The target was the DUF3717 domain-containing protein from Burkholderiaceae, and the binder was an 87-residue minibinder.

Target sequence: MAKILSREQVEMAINRCRDANPPMNGMLSAPLSAMAKVLGLMLWSRVPEIDIEQFGREVVDLYSLWGRD

Starting design, the first reference: SEEDIDEIIEAAEEDGDEELAEAARKLKEIIEEAGEIEDDEEIREKIAELLEIAQEWADKGVSSENRSNLVEIAEAAALELMARLNQ

Structure prediction before any mutation:
Amino acid sequence: MAKILSREQVEMAINRCRDANPPMNGMLSAPLSAMAKVLGLMLWSRVPEIDIEQFGREVVDLYSLWGRD
Amino acid sequence: SEEDIDEIIEAAEEDGDEELAEAARKLKEIIEEAGEIEDDEEIREKIAELLEIAQEWADKGVSSENRSNLVEIAEAAALELMARLNQ
């Protein structure tokens, strides 16, 4: 598991999670919302890579699960 | 859904929450503009705008159902746009 992710890796992982856990009744699952916040910070800050450890263990685990599998 | 945004606008106006109503109108405008975009970079700009709205309102504390709905819709719209990327 990489601690530093590119924007493409973040986008890919979020899309994988969304595909497996589609929003229900217009509501995002908590995991999906947490992952989306990482992308938001990257886009807002205009950074090409981000250290996901700053968002906590749950976020790191989510990206490990959806980003490589 | 887009219809849910109109409901948020109406409810915010009835409650006198002008700030929320303006945020909901901006959200609707962003979604409408994104429907005309094909370029991935421009789509990412719209995603960033949507997620910024969601973060700003979550930071304020979602003390009402209407404010909570705004955050959820903004995040859902951003993820819907993201599904168009990397295709």

Both the structures and the outcomes reported here were computed from predicted complexes, judged at the binding interface, and none was measured.

## R44Q and L51M

This variant carried two mutations in the binder's helix 3, R44Q and L51M. The predicted outcome for engagement of the target was a loss, so the reference stayed as it was. R44Q replaced a positive charge with a neutral polar group, while L51M exchanged one nonpolar side chain for a more flexible one. Neither the reference nor the variant settled into a reliable predicted pose, so no contact explains the result.

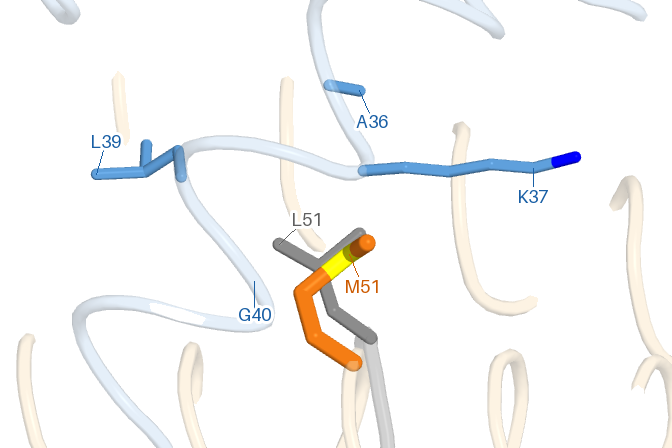
Close-up of L51M, with the old side chain in gray, the new one in orange and target residues A36, K37, L39 and G40 in blue. In every panel, a dashed line is a polar contact in that particular model; some don't hold up in repeat predictions, and the text doesn't count them.

## E75V and N86Y

Here E75V, in helix 4, was combined with N86Y, in the loop near the binder's C-terminus. The variant was predicted to be an impaired binder, and the reference was kept. E75V removed a negative charge, and N86Y put a large aromatic ring in place of a small polar side chain. The pose was again uncertain before and after, which leaves the loss unexplained.

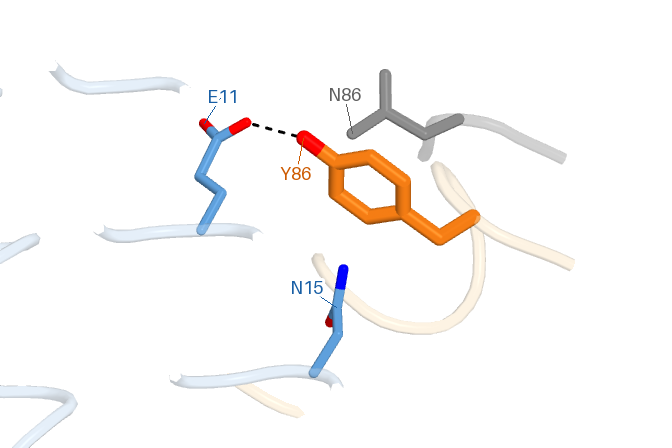
Close-up of N86Y, with the old binder laid onto the new pose and target residues E11 and N15 shown.

## L51V and A76I

L51V shortened a nonpolar side chain in helix 3, and A76I enlarged one in helix 4. Together they were expected to weaken binding, and the reference did not change. With no dependable pose for either design, the contacts of these residues could not be compared, nor could the two mutations be told apart.

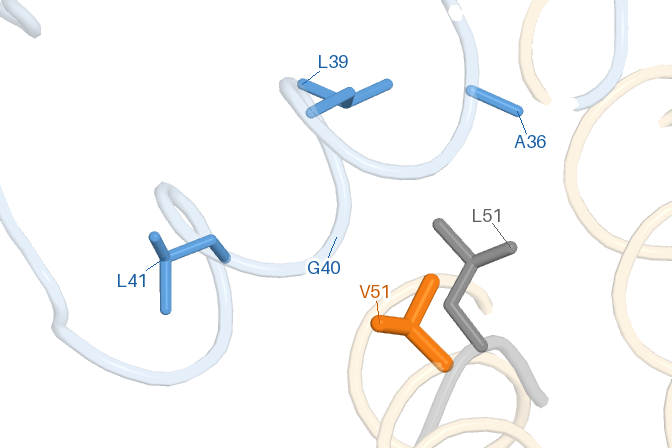
Close-up of L51V, with target residues A36, L39, G40 and L41.

## I73V and A76N

Both mutations, I73V and A76N, lay in helix 4. According to the prediction, they made the binder better at holding the target, and this variant became the reference. V73 had no lasting contact with the target, whereas N76 packed against the target's P23. Because the earlier pose was unreliable, this contact cannot be called a gain, and the pair was not separated. A polar side chain at 76 was at least compatible with the predicted interface.

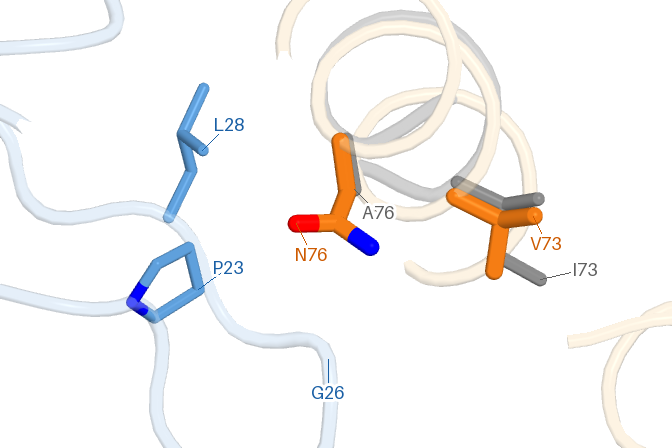
Close-up of A76N and I73V, with target residues P23, G26 and L28.

## R44K and Q55E

The next variant changed two helix 3 positions, R44K and Q55E. Carrying them, the binder was predicted to bind worse than the reference, which was retained. In the reference, R44 formed a salt bridge with the target's E11 and packed against its R7 and L43, despite the like charge of R7. Q55 packed against the target's W44. The variant had no reliable pose in which to trace these contacts. Lysine keeps the positive charge, so charge loss at 44 cannot be the reason; Q55E did add a negative charge, but its share is unknown.

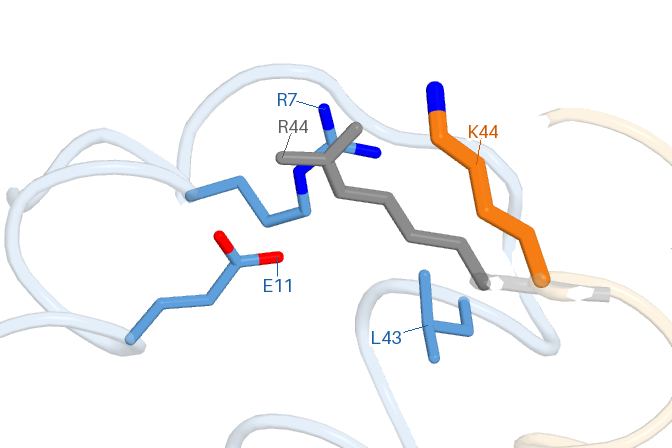
Close-up of R44K, with target residues R7, E11 and L43.

## R44H and Q55F

R44H and Q55F altered the same two helix 3 positions. This variant should bind the target less tightly than the reference, by prediction, and was not carried forward. The arginine's salt bridge with the target's E11 and the glutamine's packing on W44 could no longer be seen in a dependable pose. Histidine is smaller than arginine and often uncharged, which may have weakened the pairing with E11. The aromatic ring at 55 did not visibly compensate, though the two effects remain entangled.

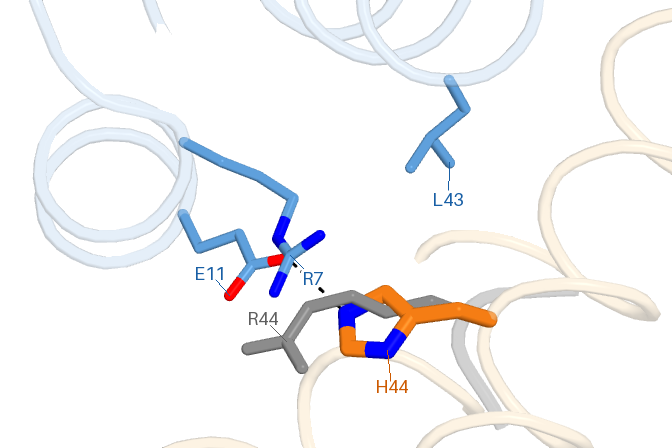
Close-up of R44H, with target residues R7, E11 and L43.

## D39E and L79A

D39E, in a loop, preserved a negative charge, while L79A cut back a nonpolar side chain in helix 4. The predicted outcome for engagement of the target was a loss, and the reference stood. D39 had made no lasting target contact, but L79 had packed against the target's L28 and L32. The variant's pose was unreliable. Alanine offers much less nonpolar surface, so L79A is the likelier source of the loss, though this was not isolated.

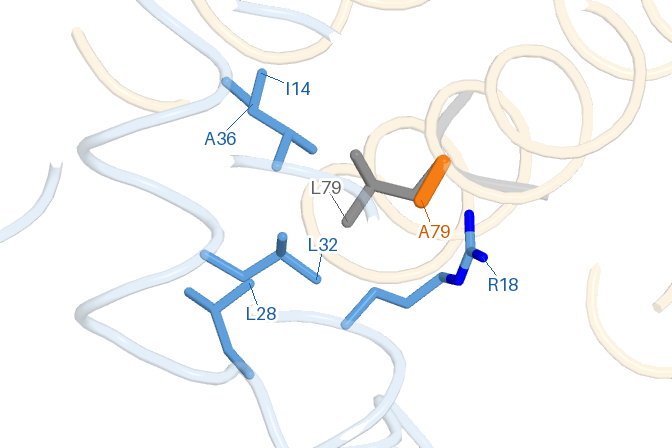
Close-up of L79A, with target residues I14, R18, L28, L32 and A36.

## R44N and L51T

In helix 3, R44N removed a positive charge and L51T replaced a nonpolar side chain with a smaller, partly polar one. The variant was predicted to be a severely impaired binder, and the reference remained. R44 had bridged to the target's E11 and packed on R7 and L43; L51 had packed on the target's G40 and W44. No trustworthy pose survived. Losing charge and nonpolar surface together may account for the large drop, but not for how it was divided.

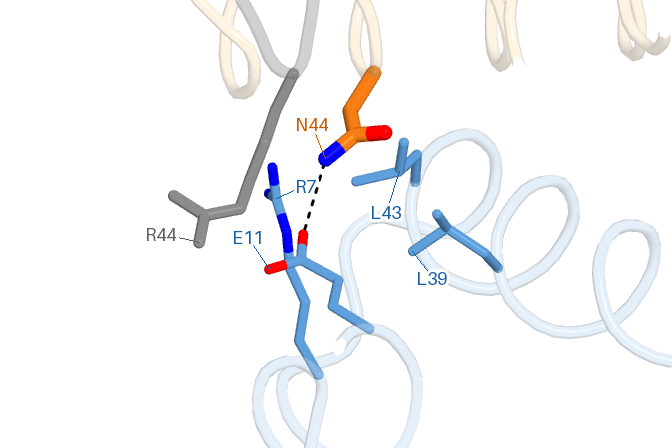
Close-up of R44N, with target residues R7, E11, L39 and L43.

## R44A

R44A was a single mutation in helix 3. It was expected to weaken binding greatly, so the reference was kept. The arginine's salt bridge with the target's E11, and its packing on R7 and L43, had no reliable counterpart in the variant. Alanine has neither the charge nor the length of arginine, which probably explains the loss. With no second mutation present, this result can be assigned to position 44.

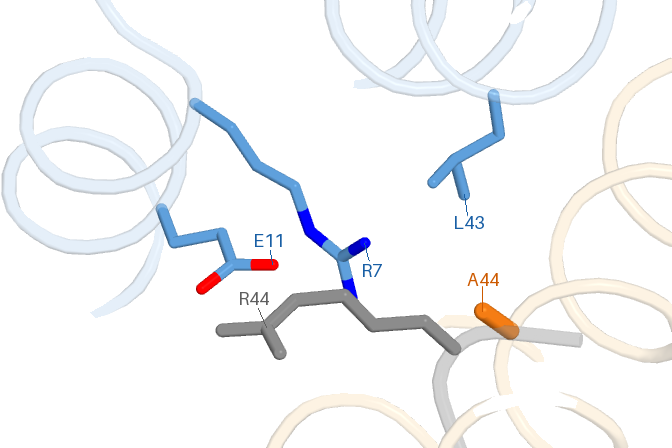
Close-up of R44A, with target residues R7, E11 and L43.

## R44K and I47L

R44K returned, this time with I47L, one helical turn along in helix 3. According to the prediction, the pair made the binder far worse at holding the target, and the reference did not change. I47 had packed against the target's L43, near the contacts of R44, but the variant gave no dependable pose. Both replacements were conservative, in charge and in nonpolar character respectively, so the size of the loss suggests sensitivity to side-chain shape here.

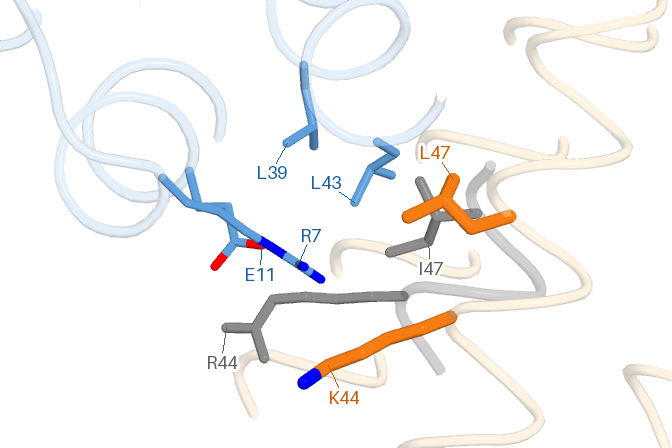
Close-up of R44K and I47L, with target residues R7, E11, L39 and L43.

## L79I

L79I exchanged one nonpolar side chain for another of equal size but different branching, in helix 4. Carrying it, the binder was predicted to bind better than the reference, and it became the new reference. Residue 79 kept its packing on the target's L28, gave up L32 and gained R18. Elsewhere, the backbone of A48 lost a hydrogen bond to the target's W44. This mixed exchange does not clearly account for the improvement.

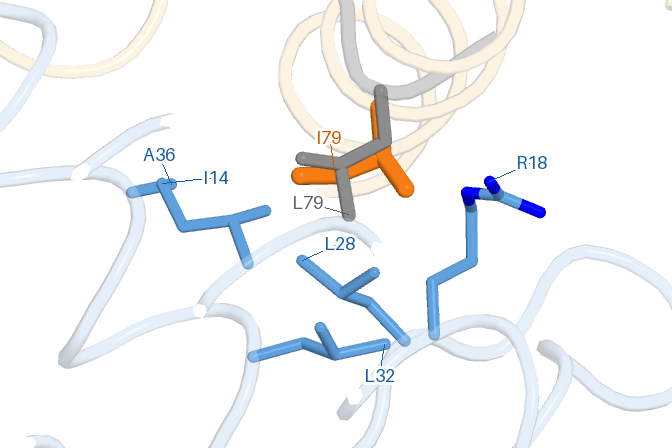
Close-up of L79I, with target residues I14, R18, L28, L32 and A36.

## E72K and M82V

Two helix 4 positions changed together, E72K and M82V. The variant should bind the target much more tightly than the reference, by prediction, and it replaced it. E72 had made no lasting contact, while K72 packed on the target's M27. V82 kept packing on E11 and its backbone hydrogen bond to N15, but lost I14 and L39. The backbone of A83 gained a hydrogen bond to N15. The new contacts at 72 and 83 may have helped, but neither mutation can claim the gain alone.

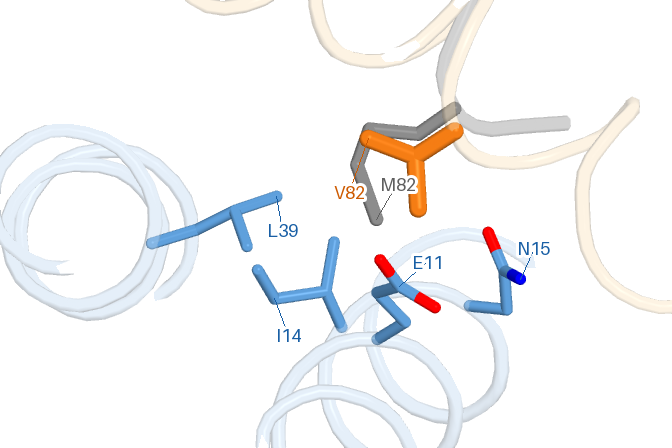
Close-up of M82V, with target residues E11, I14, N15 and L39.

## A83L

A83L placed a larger nonpolar side chain near the end of helix 4. The predicted outcome for engagement of the target was a loss, and the reference was retained. L83 packed on the target's N15 and R18, but the backbone hydrogen bond from position 83 to N15 disappeared, as did N76's packing on G26. The added bulk probably disturbed a close approach that alanine had allowed.

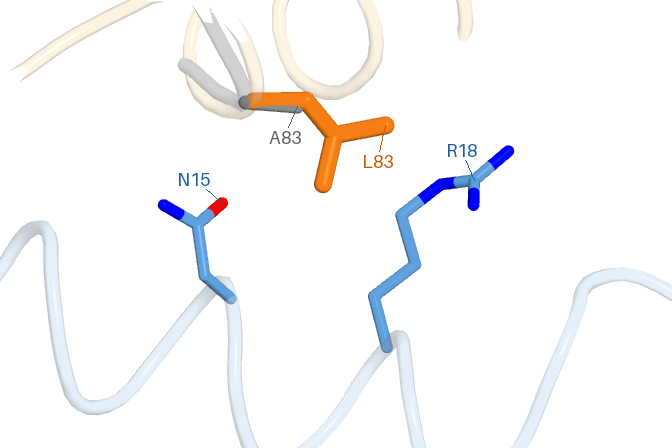
Close-up of A83L, with target residues N15 and R18.

## L51F and I79L

L51F put an aromatic ring in helix 3, and I79L restored the earlier leucine in helix 4. This variant was predicted to be a severely impaired binder, and the reference stayed. F51 reached the target's A36 and W44 as well as G40. L79 gained L32 but lost I14, while E75 lost its hydrogen bond to the target's S33 and N76 its packing on L28. Extra aromatic contact evidently did not offset the other changes.

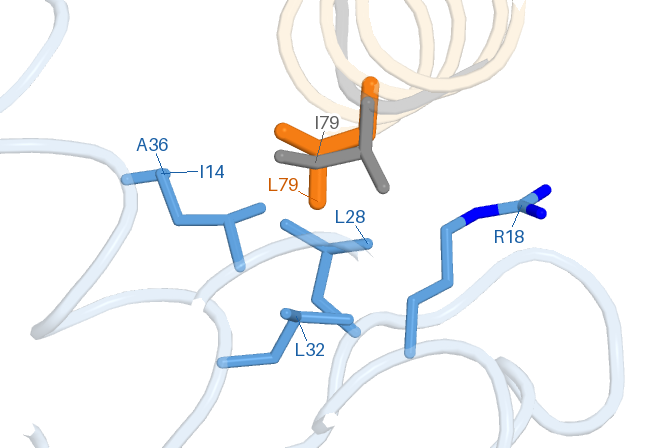
Close-up of I79L, with target residues I14, R18, L28, L32 and A36.

## A58E

A58E introduced a negative charge in helix 3. It was expected to leave binding about unchanged, and the reference was kept. A58 had made no lasting contact, whereas E58 formed a salt bridge with the target's K37, as did the existing E75. Salt bridges exposed to water often contribute little, which may be why these brought no clear gain.

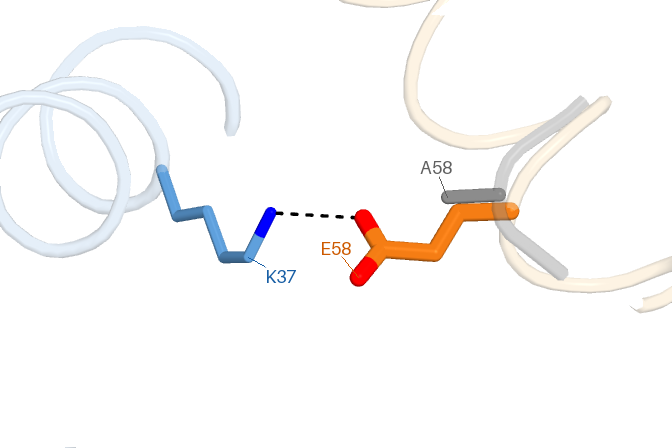
Close-up of A58E, with target residue K37.

## A48M and L51F

A48M and L51F both enlarged nonpolar side chains in helix 3. According to the prediction, they made the binder neither clearly better nor worse at holding the target, and the reference did not change. M48 added W44 to its packing on the target's L43, and F51 added A36 and L39 to G40. E75's hydrogen bond to S33 and N76's packing on L28 were lost. Those losses may have cancelled the new nonpolar contacts.

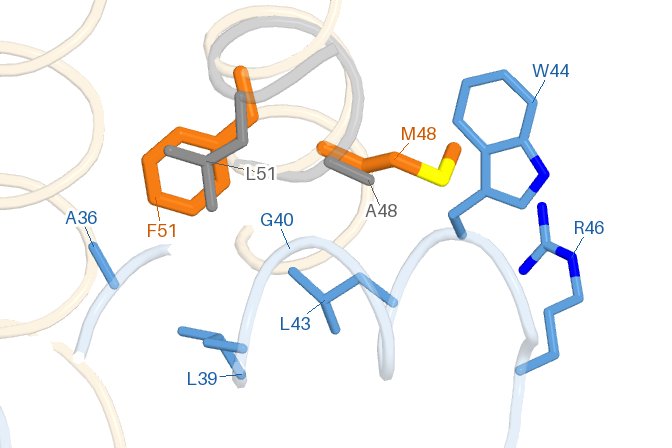
Close-up of L51F and A48M, with target residues A36, L39, G40, L43, W44 and R46.

## E75H and N76A

E75H and N76A altered neighboring residues in helix 4. Carrying them, the binder was predicted to bind far worse than the reference, which was retained. H75 kept the hydrogen bond to the target's S33 and also packed against it. A76 lost the asparagine's packing on G26 and L28. The smaller side chain at 76 is therefore the likelier cause, although the pair was not separated.

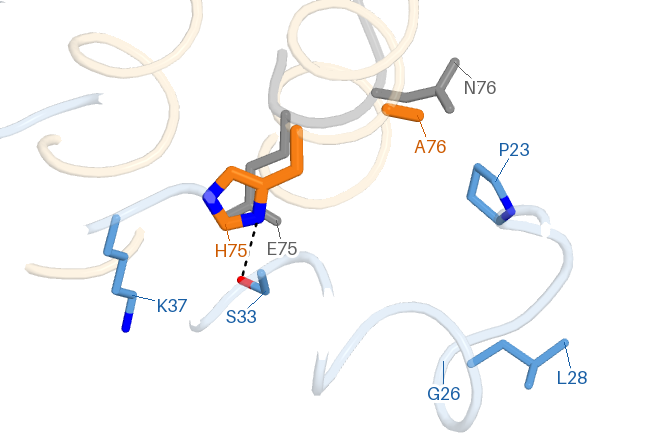
Close-up of E75H and N76A, with target residues P23, G26, L28, S33 and K37.

## N86Y

N86Y was tested alone, in the loop after helix 4. The variant should bind the target far less tightly than the reference, by prediction, and was not adopted. N86 had formed a hydrogen bond with the target's E11; no reliable pose remained with Y86. Tyrosine can also hydrogen-bond, so its greater bulk is the more plausible problem.

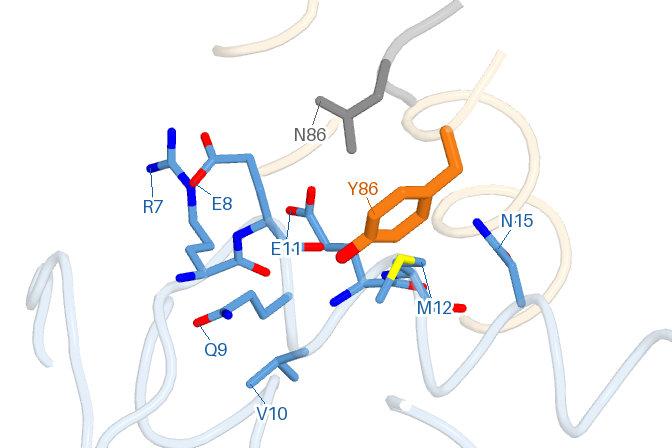
Close-up of N86Y, with the variant laid onto the earlier design's pose and target residues R7, E8, Q9, V10, E11, M12 and N15 shown.

## Best design and what the target favored

The best design was the E72K and M82V variant, which also carried I73V, A76N and L79I. It was predicted to bind far better than the starting design.

Best design: SEEDIDEIIEAAEEDGDEELAEAARKLKEIIEEAGEIEDDEEIREKIAELLEIAQEWADKGVSSENRSNLVKVAENAAIELVARLNQ

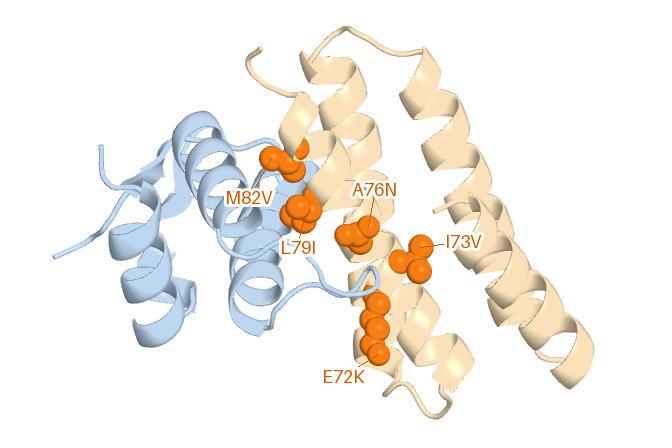
The whole complex, with the target in pale blue, the binder in pale orange and the side chains that differ from the starting design as orange spheres.

The predictions favored a binder that laid helices 3 and 4 against the target. In helix 3, position 44 called for arginine, placed to pair with the target's E11: alanine alone was far worse, and every other replacement lost in combination, including lysine, so positive charge alone did not appear sufficient. Nonpolar side chains at 47, 48 and 51 met the target's L43 and G40. Phenylalanine at 51 was tolerated beside A48M but brought no gain.

In helix 4, position 79 favored isoleucine over leucine, and asparagine at 76 supplied packing on G26 and L28. Lysine at 72 and valine at 82 arrived together, so their separate value is unknown. Position 83 favored a small residue that left its backbone free to hydrogen-bond with N15, and position 86 favored asparagine over tyrosine. The predictions advise against removing R44, trimming 79 to alanine or adding bulk at 83 and 86, and they suggest that a new contact is worth little when it costs existing ones.